# Fitting an antibody to the POTRA domain of DivIB

How does an antibody grip a small surface where oily helical side chains lie beside aromatic rings and scattered charges? It has to shield nonpolar atoms from water while leaving polar groups either solvated or paired. Here that surface belongs to the POTRA domain of the cell division protein DivIB from Streptococcus pyogenes serotype M2, and the binder is an antibody Fv.

Target sequence: SKKKEFSVRGNHQTNLDELIKASKVKASDYWLTLLISPGQYERPILRTIPWVKSVHLSYHFPNHFLFNVIEF

Starting binder: VH: QVQLQQSGPRLVRPSQTLSLTCAISGDSVSDDFHIWSWIRQSPSRGLEWLGRTVFLPNVPNKYAVSVESRITVNPDTSRNQFTLQLNSVTPEDTALYYCARTDPSETPGGAFDYWGQGTLVTVSS VL: QSALTQPASVSGSPGQSITISCTGTSSDVESYYYLHWYQQHPDKAPKVLLYEVSKRPSGVSSRFSGSKSGNTASLTISGLQAEDQADYHCQSVPYGFISVFGGGTKLTVL

Backbone model:
Amino acid sequence: SKKKEFSVRGNHQTNLDELIKASKVKASDYWLTLLISPGQYERPILRTIPWVKSVHLSYHFPNHFLFNVIEF
Amino acid sequence: QVQLQQSGPRLVRPSQTLSLTCAISGDSVSDDFHIWSWIRQSPSRGLEWLGRTVFLPNVPNKYAVSVESRITVNPDTSRNQFTLQLNSVTPEDTALYYCARTDPSETPGGAFDYWGQGTLVTVSS
Amino acid sequence: QSALTQPASVSGSPGQSITISCTGTSSDVESYYYLHWYQQHPDKAPKVLLYEVSKRPSGVSSRFSGSKSGNTASLTISGLQAEDQADYHCQSVPYGFISVFGGGTKLTVL
């Protein structure tokens, strides 16, 4: 697996650390899993953080993953 | 150099199972950066993605809604290949079938960079 | 909606510029999703022509260019040549890496 870097966009109340924790992403996860199956990381955020209306985990080459958040 | 070589029957009777094989050389079906897909093409529907497999833990195969009840795609690491099984075929499944690879580590958007030669399958009585 | 709409056919004369459109919903063509173009000559498998809207693989002529505006992606071929006569397919890759193809466009060079 590759080292993964994260950031967030569109948040006002939510911060990156809360999103990472809520997503249950692990350092040991395969890079491709985040890319091809982002829903398994997005759904726990929606279940855990009530003011997040939607979240999409997008990829930016070579190892950056962006949480795109819309809050209520 | 990556090559995808298809094999399988060219005529299948209605209600039977269509089975195709895609043999891989110059790459590994178990590579954890590569995605292996089946795509078909007909004059009436054009190109139609059917499904994909990846060799990763906890990542299930994904299939097109139109066929998801009838399709299975399996990797075979011992023969370095992957297969398509499409159950209960009808004449609407007559098409040119392709296997194809995606390498997101080179093209993050998931374009199909290598294709098999194509197998024209006719479903007829 | 997950279907991509392309014109069934387009034609042009050598030396002209032509454009092939690929229209979907905002969820098909938005910035989270990838869009690619393939060229397919008769009896051949499709070949990547442009990826990620506008990027050219090695060996693809600069006569081929791509752009996106709203829900429509466009493939433009300048300096049309006889060898450009082929089928052209657009593909969107919604996040999660499922694939959606357009219906295809037959380009005739007159």
């Amino acid at each position: 697996s590759k080292k993964k870097e994260f950031s967030v966009r569109g948040n006002h109340q939510t911060n990156l650390d809360e999103l990472i924790k809520a997503s249950k992403v692990k350092a040991s996860d395969y890079w491709l899993t985040l890319l091809i199956s982002p829903g398994q990381y997005e759904r726990p955020i929606l279940r855990t953080i009530p003011w997040v209306k939607s979240v999409h985990l997008s990829y930016h080459f070579p190892n950056h993953f962006l949480f795109n958040v819309i809050e209520f | 150099q990556v090559q995808l070589q298809q094999s399988g029957p060219r005529l299948v009777r209605p209600s039977q199972t269509l089975s195709l094989t895609c043999a891989i050389s110059g790459d590994s079906v178990s590579d954890d950066f590569h995605i292996w897909s089946w795509i078909r093409q007909s004059p009436s529907r054009g190109l139609e993605w059917l499904g994909r497999t990846v060799f990763l833990p906890n990542v299930p195969n994904k299939y097109a809604v139109s066929v998801e009840s009838r399709i299975t795609v399996n990797p075979d690491t011992s023969r370095n290949q992957f297969t398509l099984q499409l159950n209960s075929v009808t004449p609407e499944d007559t098409a040119l079938y392709y296997c194809a690879r995606t390498d997101p580590s080179e093209t993050p958007g998931g374009a199909f960079d290598y294709w098999g030669q194509g197998t024209l399958v006719t479903v007829s009585s | 909606q997950s279907a991509l709409t392309q014109p069934a056919s387009v034609s042009g004369s050598p030396g002209q510029s032509i454009t092939i459109s690929c229209t979907g919903t905002s969820s098909d063509v938005e910035s989270y999703y990838y869009l690619h173009w393939y060229q397919q000559h008769p009896d051949k498998a499709p070949k990547v022509l442009l990826y990620e809207v506008s990027k050219r693989p090695s060996g693809v002529s600069s006569r081929f260019s791509g752009s996106k505006s709203g829900n429509t992606a466009s493939l433009t071929i300048s300096g049309l040549q006889a060898e450009d006569q082929a089928d052209y397919h657009c593909q969107s890759v919604p996040y999660g890496f499922i694939s959606v193809f357009g219906g295809g466009t037959k380009l005739t060079v007159l």

All structures and binding outcomes here are computed predictions, with no laboratory measurements behind them. Binder residues are marked HC (heavy chain) or LC (light chain), and unmarked residues belong to the target. Numbering is sequential along each chain rather than by an antibody scheme. Each candidate is built on and compared with the template, the best design so far.

## The light chain and the tip of CDR-H3

LC Y34, in CDR-L1, hydrogen bonds to the backbone of Y59. Is LC Y34F harmful or helpful?

Result: Neither, by prediction, and the template stays. Phenylalanine lacks the hydroxyl and rests against Y59 instead, so packing may make up for the lost bond.

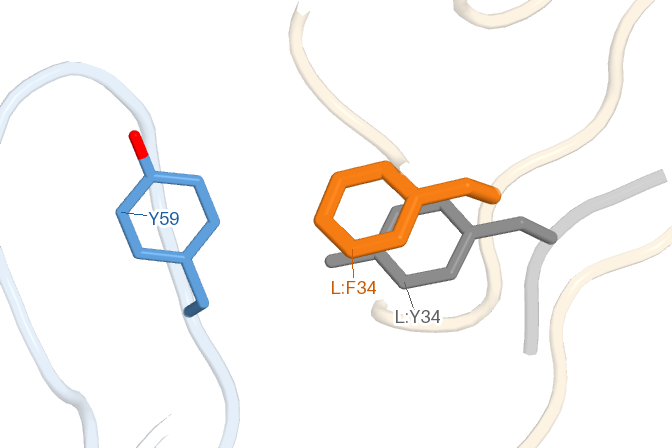
LC Y34F beside Y59, with the old side chain in gray, the new one in orange and the target in blue. Here and below, any dashes link polar atoms that lie close in one sampled model; the text goes by what most predictions agree on, which may be fewer bonds.

HC G110, in CDR-H3, has no stable target contact, while LC F97, in CDR-L3, lies against helical L35 and I36. With the mutation facing Y59 included again, is HC G110T/LC Y34F/LC F97M a stronger binder?

Result: Yes, it is predicted to be stronger, and it becomes the template. LC M97 keeps both helix contacts, LC F34 meets Y59, and HC T110 finds no lasting partner. Flexible methionine may suit the helix better, but this candidate alone cannot assign the credit.

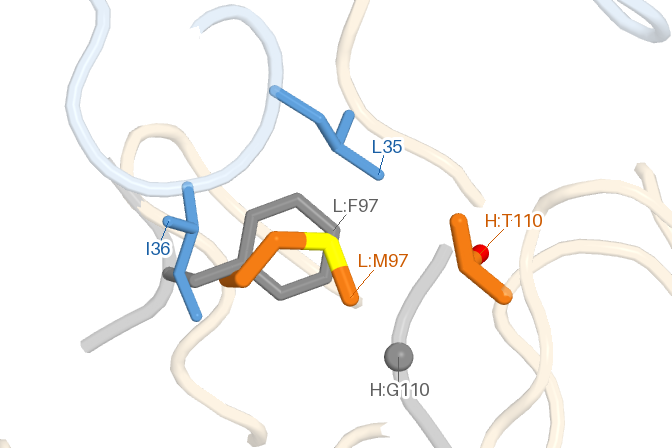
LC F97M and HC G110T, shown with L35 and I36.

HC G109, in CDR-H3, only grazes the loop residue F61. If the binder carried HC G109W, would binding get stronger?

Result: No, it is expected to weaken instead. Tryptophan reaches F61, but HC P104 loses its L32 contact and its backbone hydrogen bond to Y59. The large ring probably displaces the rest of the loop.

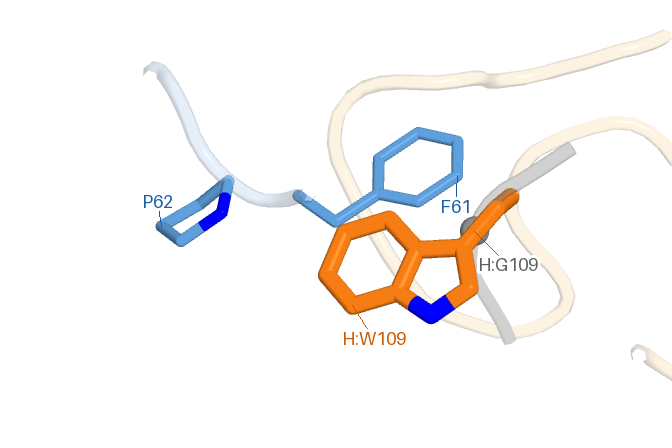
HC G109W with F61 and P62.

LC Y95, in CDR-L3, rests on P38 and hydrogen bonds to E42. Judge LC Y95S: does binding drop?

Result: No, predicted binding holds steady, and the template is unchanged. Serine hardly reaches P38 and makes no bond to E42, suggesting that the tyrosine's contacts bring little net benefit.

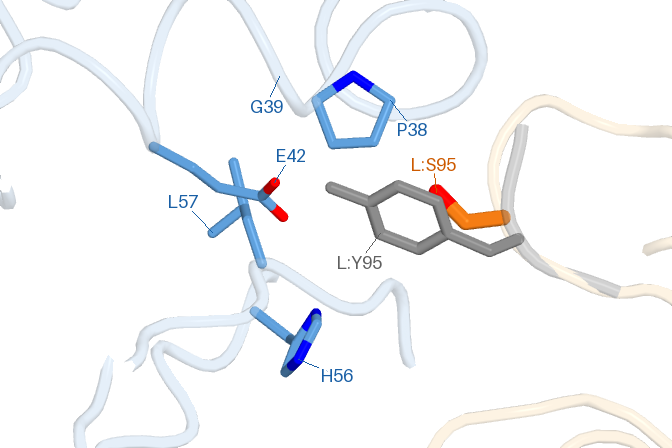
LC Y95S with P38, E42 and H56.

LC S31, in CDR-L1, has no consistent partner on the target. Would LC S31W outcompete the template?

Result: Plausibly not; they are modelled as evenly matched, so serine stays. Tryptophan lies against the strand residues R9, H56 and N68, and its backbone hydrogen bonds to R9. Neighbouring LC Y32 loses H56 and S58, however, so gains and losses may cancel.

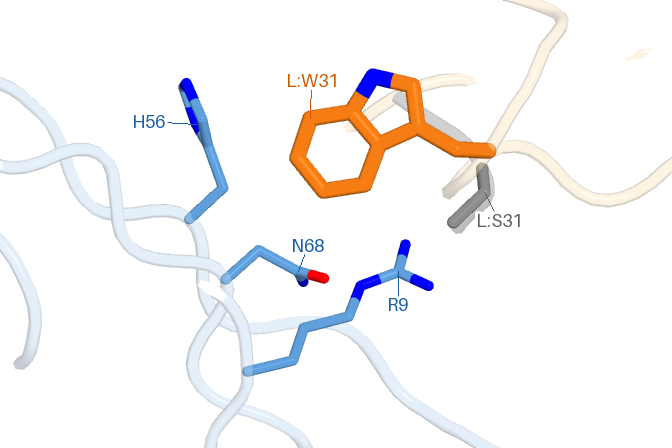
LC S31W with R9, H56 and N68.

HC S105, in CDR-H3, sits against K2 and W31. Is HC S105V harmful or helpful?

Result: Apparently neither, as computed, and it is not kept. Valine touches the same pair, while contacts elsewhere shift in both directions. Extra nonpolar surface seems to earn little here.

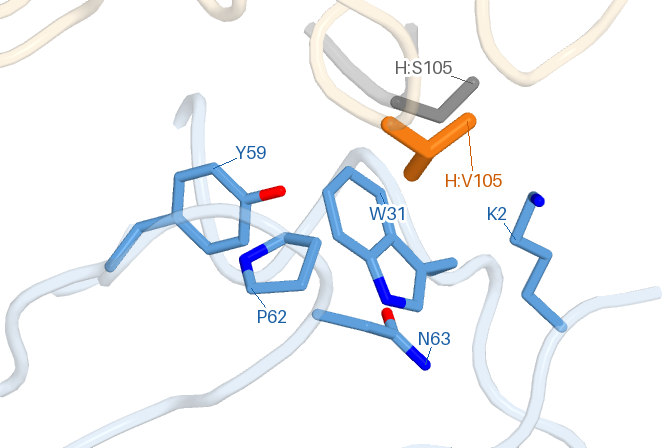
HC S105V with K2, W31 and Y59.

Return to HC G109 and its faint contact with F61. Is HC G109T a stronger binder?

Result: Yes, modelled binding is stronger, and this is the new template. Both HC T109 and HC T107 now press against F61. Threonine is plausibly large enough to reach the ring without the disruption seen with tryptophan.

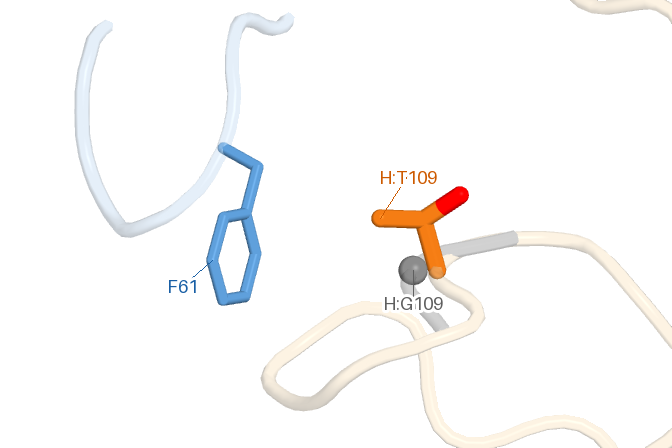
HC G109T beside F61.

## The helical face

In CDR-H1, HC D32 contacts Y30, and HC F33 contacts K2 and W31. HC S105 also touches W31, and its backbone hydrogen bonds to K2. Would HC D32G/HC F33A/HC S105G strengthen binding?

Result: No, predicted binding weakens. The backbone bond survives, but these positions give up their packing against Y30 and W31. Less cover for those rings is a likely cause, though the three mutations are not separated here.

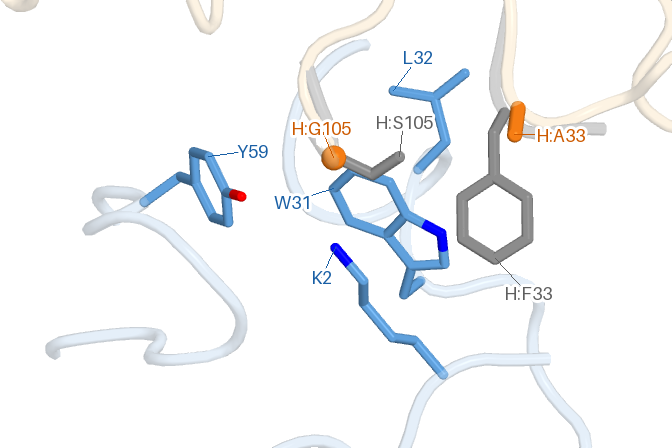
HC S105G and HC F33A with K2, W31 and L32.

HC L56, in CDR-H2, lies against Y30 and L32. HC F33 meets K2 and W31, and LC Y95 meets P38, E42 and H56. Judge HC F33S/HC L56F/LC Y95S: does binding drop?

Result: Yes, it drops in the prediction. HC F56 adds an I36 contact, but both serines only skim the target, and HC I35 loses L32 and I36. Since LC Y95S was neutral on an earlier template, suspicion falls on the HC mutations.

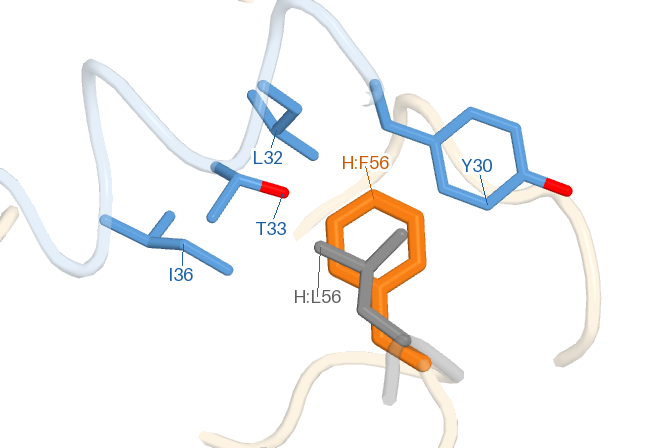
HC L56F with Y30, L32, T33 and I36.

HC P104, in CDR-H3, nestles among W31, L32 and L35, with a backbone hydrogen bond to Y59. Would HC P104F outcompete the template?

Result: No, it is predicted to lose by a wide margin. Phenylalanine touches the same three helix residues, but the Y59 bond disappears and HC F33 parts from K2 and W31. Proline's compact ring and restricted backbone probably set a shape that the surrounding contacts need.

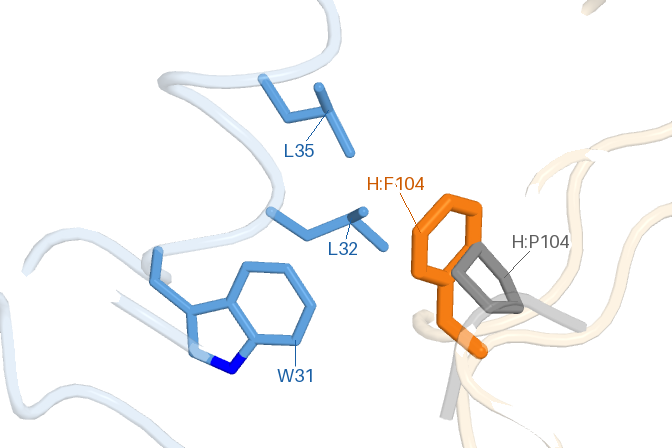
HC P104F with W31, L32 and L35, the old binder overlaid on the new pose.

LC Y95 still touches P38 and H56 and hydrogen bonds to E42. Is LC Y95R harmful or helpful?

Result: Slightly helpful, according to the prediction, and it joins the template. Arginine keeps the P38 contact and forms a salt bridge with E42. Charge pairing may supply a little that neither tyrosine nor serine can.

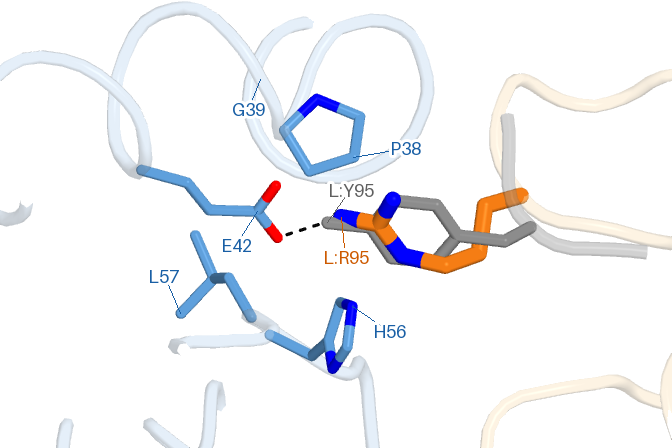
LC Y95R with P38, E42 and H56.

## Around the F61 loop

HC E106, in CDR-H3, merely brushes K2 and F61. Is HC E106W a stronger binder?

Result: No, it is expected to bind about as well, and glutamate stays. Tryptophan also makes only glancing contact with F61, so its large surface probably goes unused.

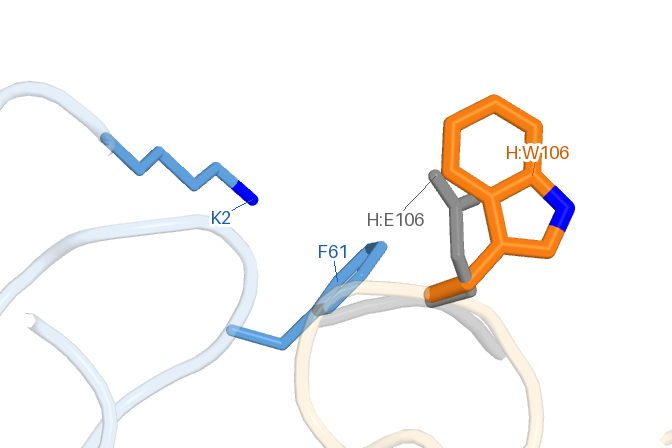
HC E106W with K2 and F61.

HC R52, in CDR-H2, contacts I36. LC F34 rests on Y59, and LC E52, in CDR-L2, scarcely reaches F61. If the binder carried HC R52Y/LC F34L/LC E52Y, would binding get stronger?

Result: No, computed binding weakens. The first two positions keep their partners, and LC Y52 packs against H60 and F61 and hydrogen bonds to H60. Meanwhile HC I35 loses I36, HC T107 loses F61 and HC F33 loses K2. These losses may outweigh the gains, which include a salt bridge from HC E106 to K2, but no single mutation can be blamed.

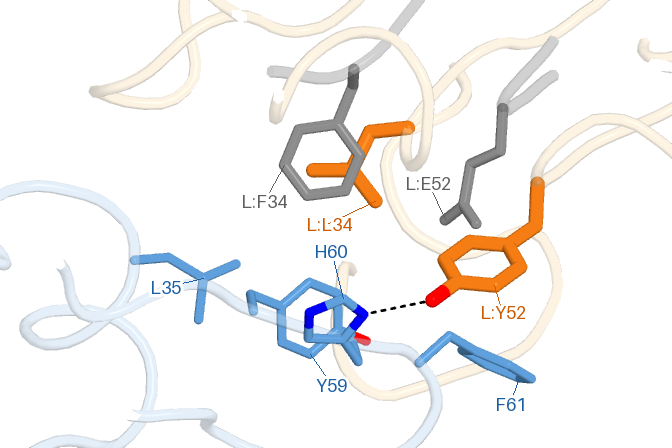
LC E52Y and LC F34L with Y59, H60 and F61.

## The stretch from Y30 to I36

HC H34, in CDR-H1, is only just in contact with L32. Judge HC H34M: does binding drop?

Result: Yes, modelled binding drops. Methionine touches L32 just as lightly, so its direct contacts do not explain this. HC F33 loses W31 and HC P104 loses L32, hinting that histidine helps position nearby residues.

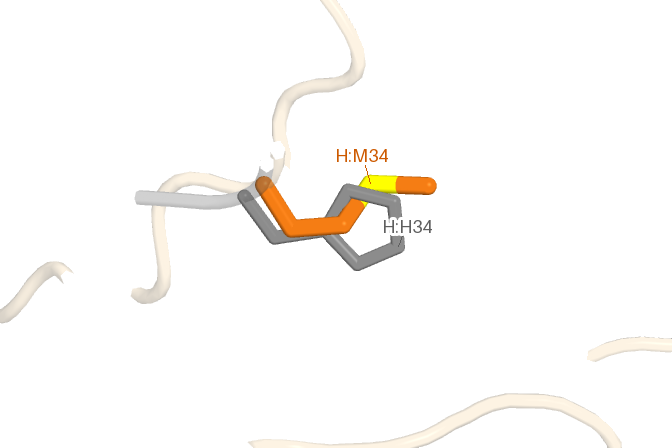
HC H34M, with no target residue near enough to draw.

LC M97 lies against L35 and I36. Would LC M97F, which restores the starting residue, outcompete the template?

Result: No, the prediction is that it would lose. In this setting phenylalanine holds no stable target contact. That supports a role for methionine in the earlier triple mutation, perhaps because it adapts to the helix more readily than a rigid ring.

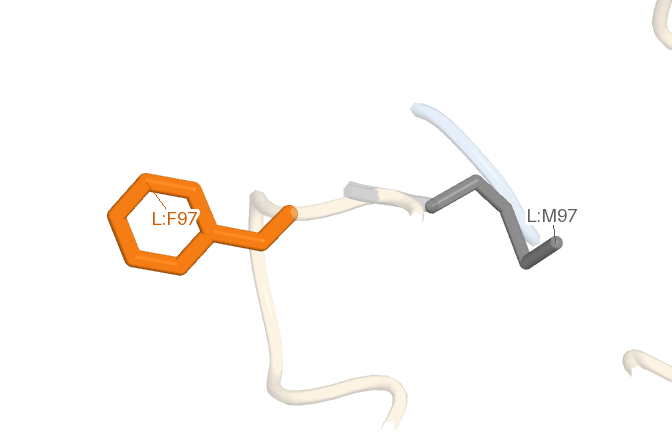
LC M97F, with the old binder overlaid on the new pose and no target residue near enough to draw.

HC L56 covers Y30 and L32. On its own, is HC L56F harmful or helpful?

Result: Harmful, the prediction suggests. Phenylalanine keeps both partners, so the contacts offer no explanation. Leucine's branched shape may simply fit better.

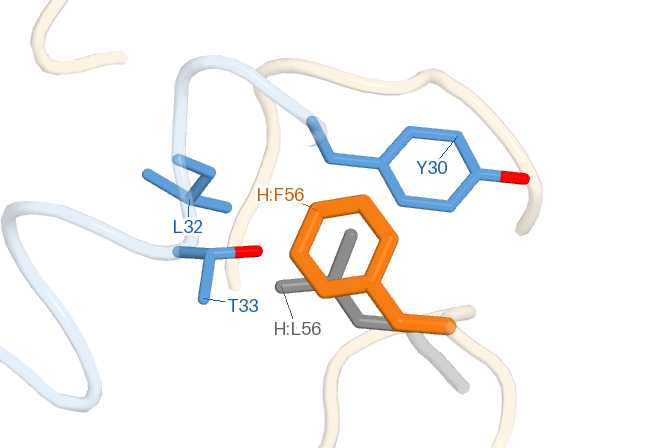
HC L56F with Y30, L32 and T33.

HC D32 leans against Y30. Is HC D32G alone a stronger binder?

Result: No, it is modelled as weaker. Glycine loses Y30 and only brushes L32, while HC P104 loses W31. The missing side chain and a looser loop could both contribute.

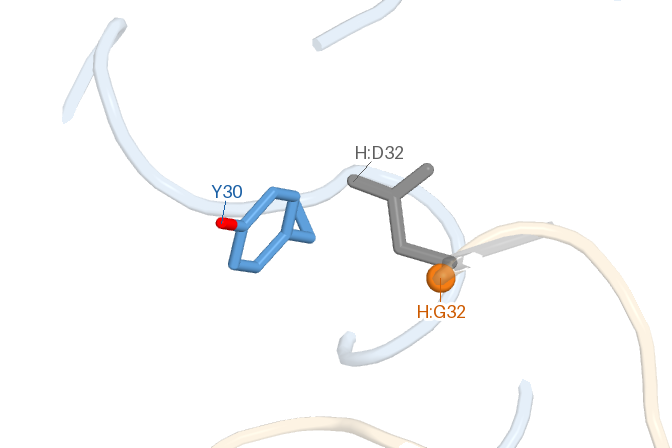
HC D32G beside Y30.

HC P104 contacts W31, L32, L35 and Y59, HC T107 touches F61, and LC M97 meets L35 and I36. Would HC P104V/HC T107F/LC M97L strengthen binding?

Result: No, predicted binding weakens greatly. HC F107 and LC L97 retain their partners, and HC V104 keeps the Y59 bond but loses W31. HC S105 also loses W31, HC F33 loses K2 and HC T109 loses F61. Given HC P104F, removing proline is the leading suspect, although the other mutations may share the cost.

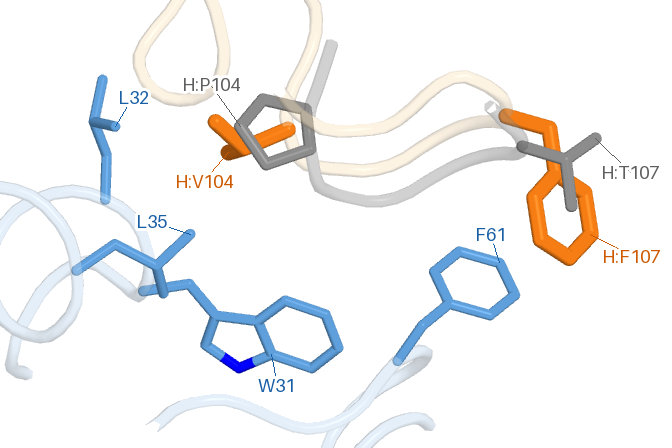
HC P104V and HC T107F with W31, L32, L35 and F61.

## The whole interface

The best design carries HC G109T/HC G110T/LC Y34F/LC Y95R/LC F97M. It is predicted to bind far better than the start, with moderate confidence in the modelled interface.

Final binder: VH: QVQLQQSGPRLVRPSQTLSLTCAISGDSVSDDFHIWSWIRQSPSRGLEWLGRTVFLPNVPNKYAVSVESRITVNPDTSRNQFTLQLNSVTPEDTALYYCARTDPSETPTTAFDYWGQGTLVTVSS VL: QSALTQPASVSGSPGQSITISCTGTSSDVESYYFLHWYQQHPDKAPKVLLYEVSKRPSGVSSRFSGSKSGNTASLTISGLQAEDQADYHCQSVPRGMISVFGGGTKLTVL

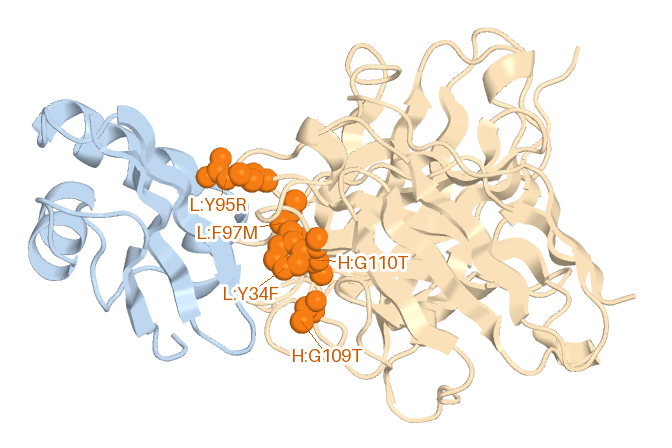
The final complex, with the target in pale blue, the binder in pale orange and side chains that differ from the start as orange spheres.

What does this target want? The predictions favor closely fitted, mostly nonpolar cover from Y30 to I36: proline at HC 104 above all, leucine at HC 56 and methionine at LC 97. They also favor keeping HC D32 and HC H34, and probably the aromatic HC F33, which is only changed alongside other residues. Beyond that patch, they prefer a modest threonine at HC 109 against F61 and, slightly, a positive arginine at LC 95 opposite E42.

They disfavor phenylalanine at HC 104, HC 56 or LC 97, tryptophan at HC 109, and trimming the CDR-H1 side chains. Tryptophan at LC 31 or HC 106 brings no predicted gain. Added contacts look most useful when they leave the packing around W31, L32, L35 and I36 intact.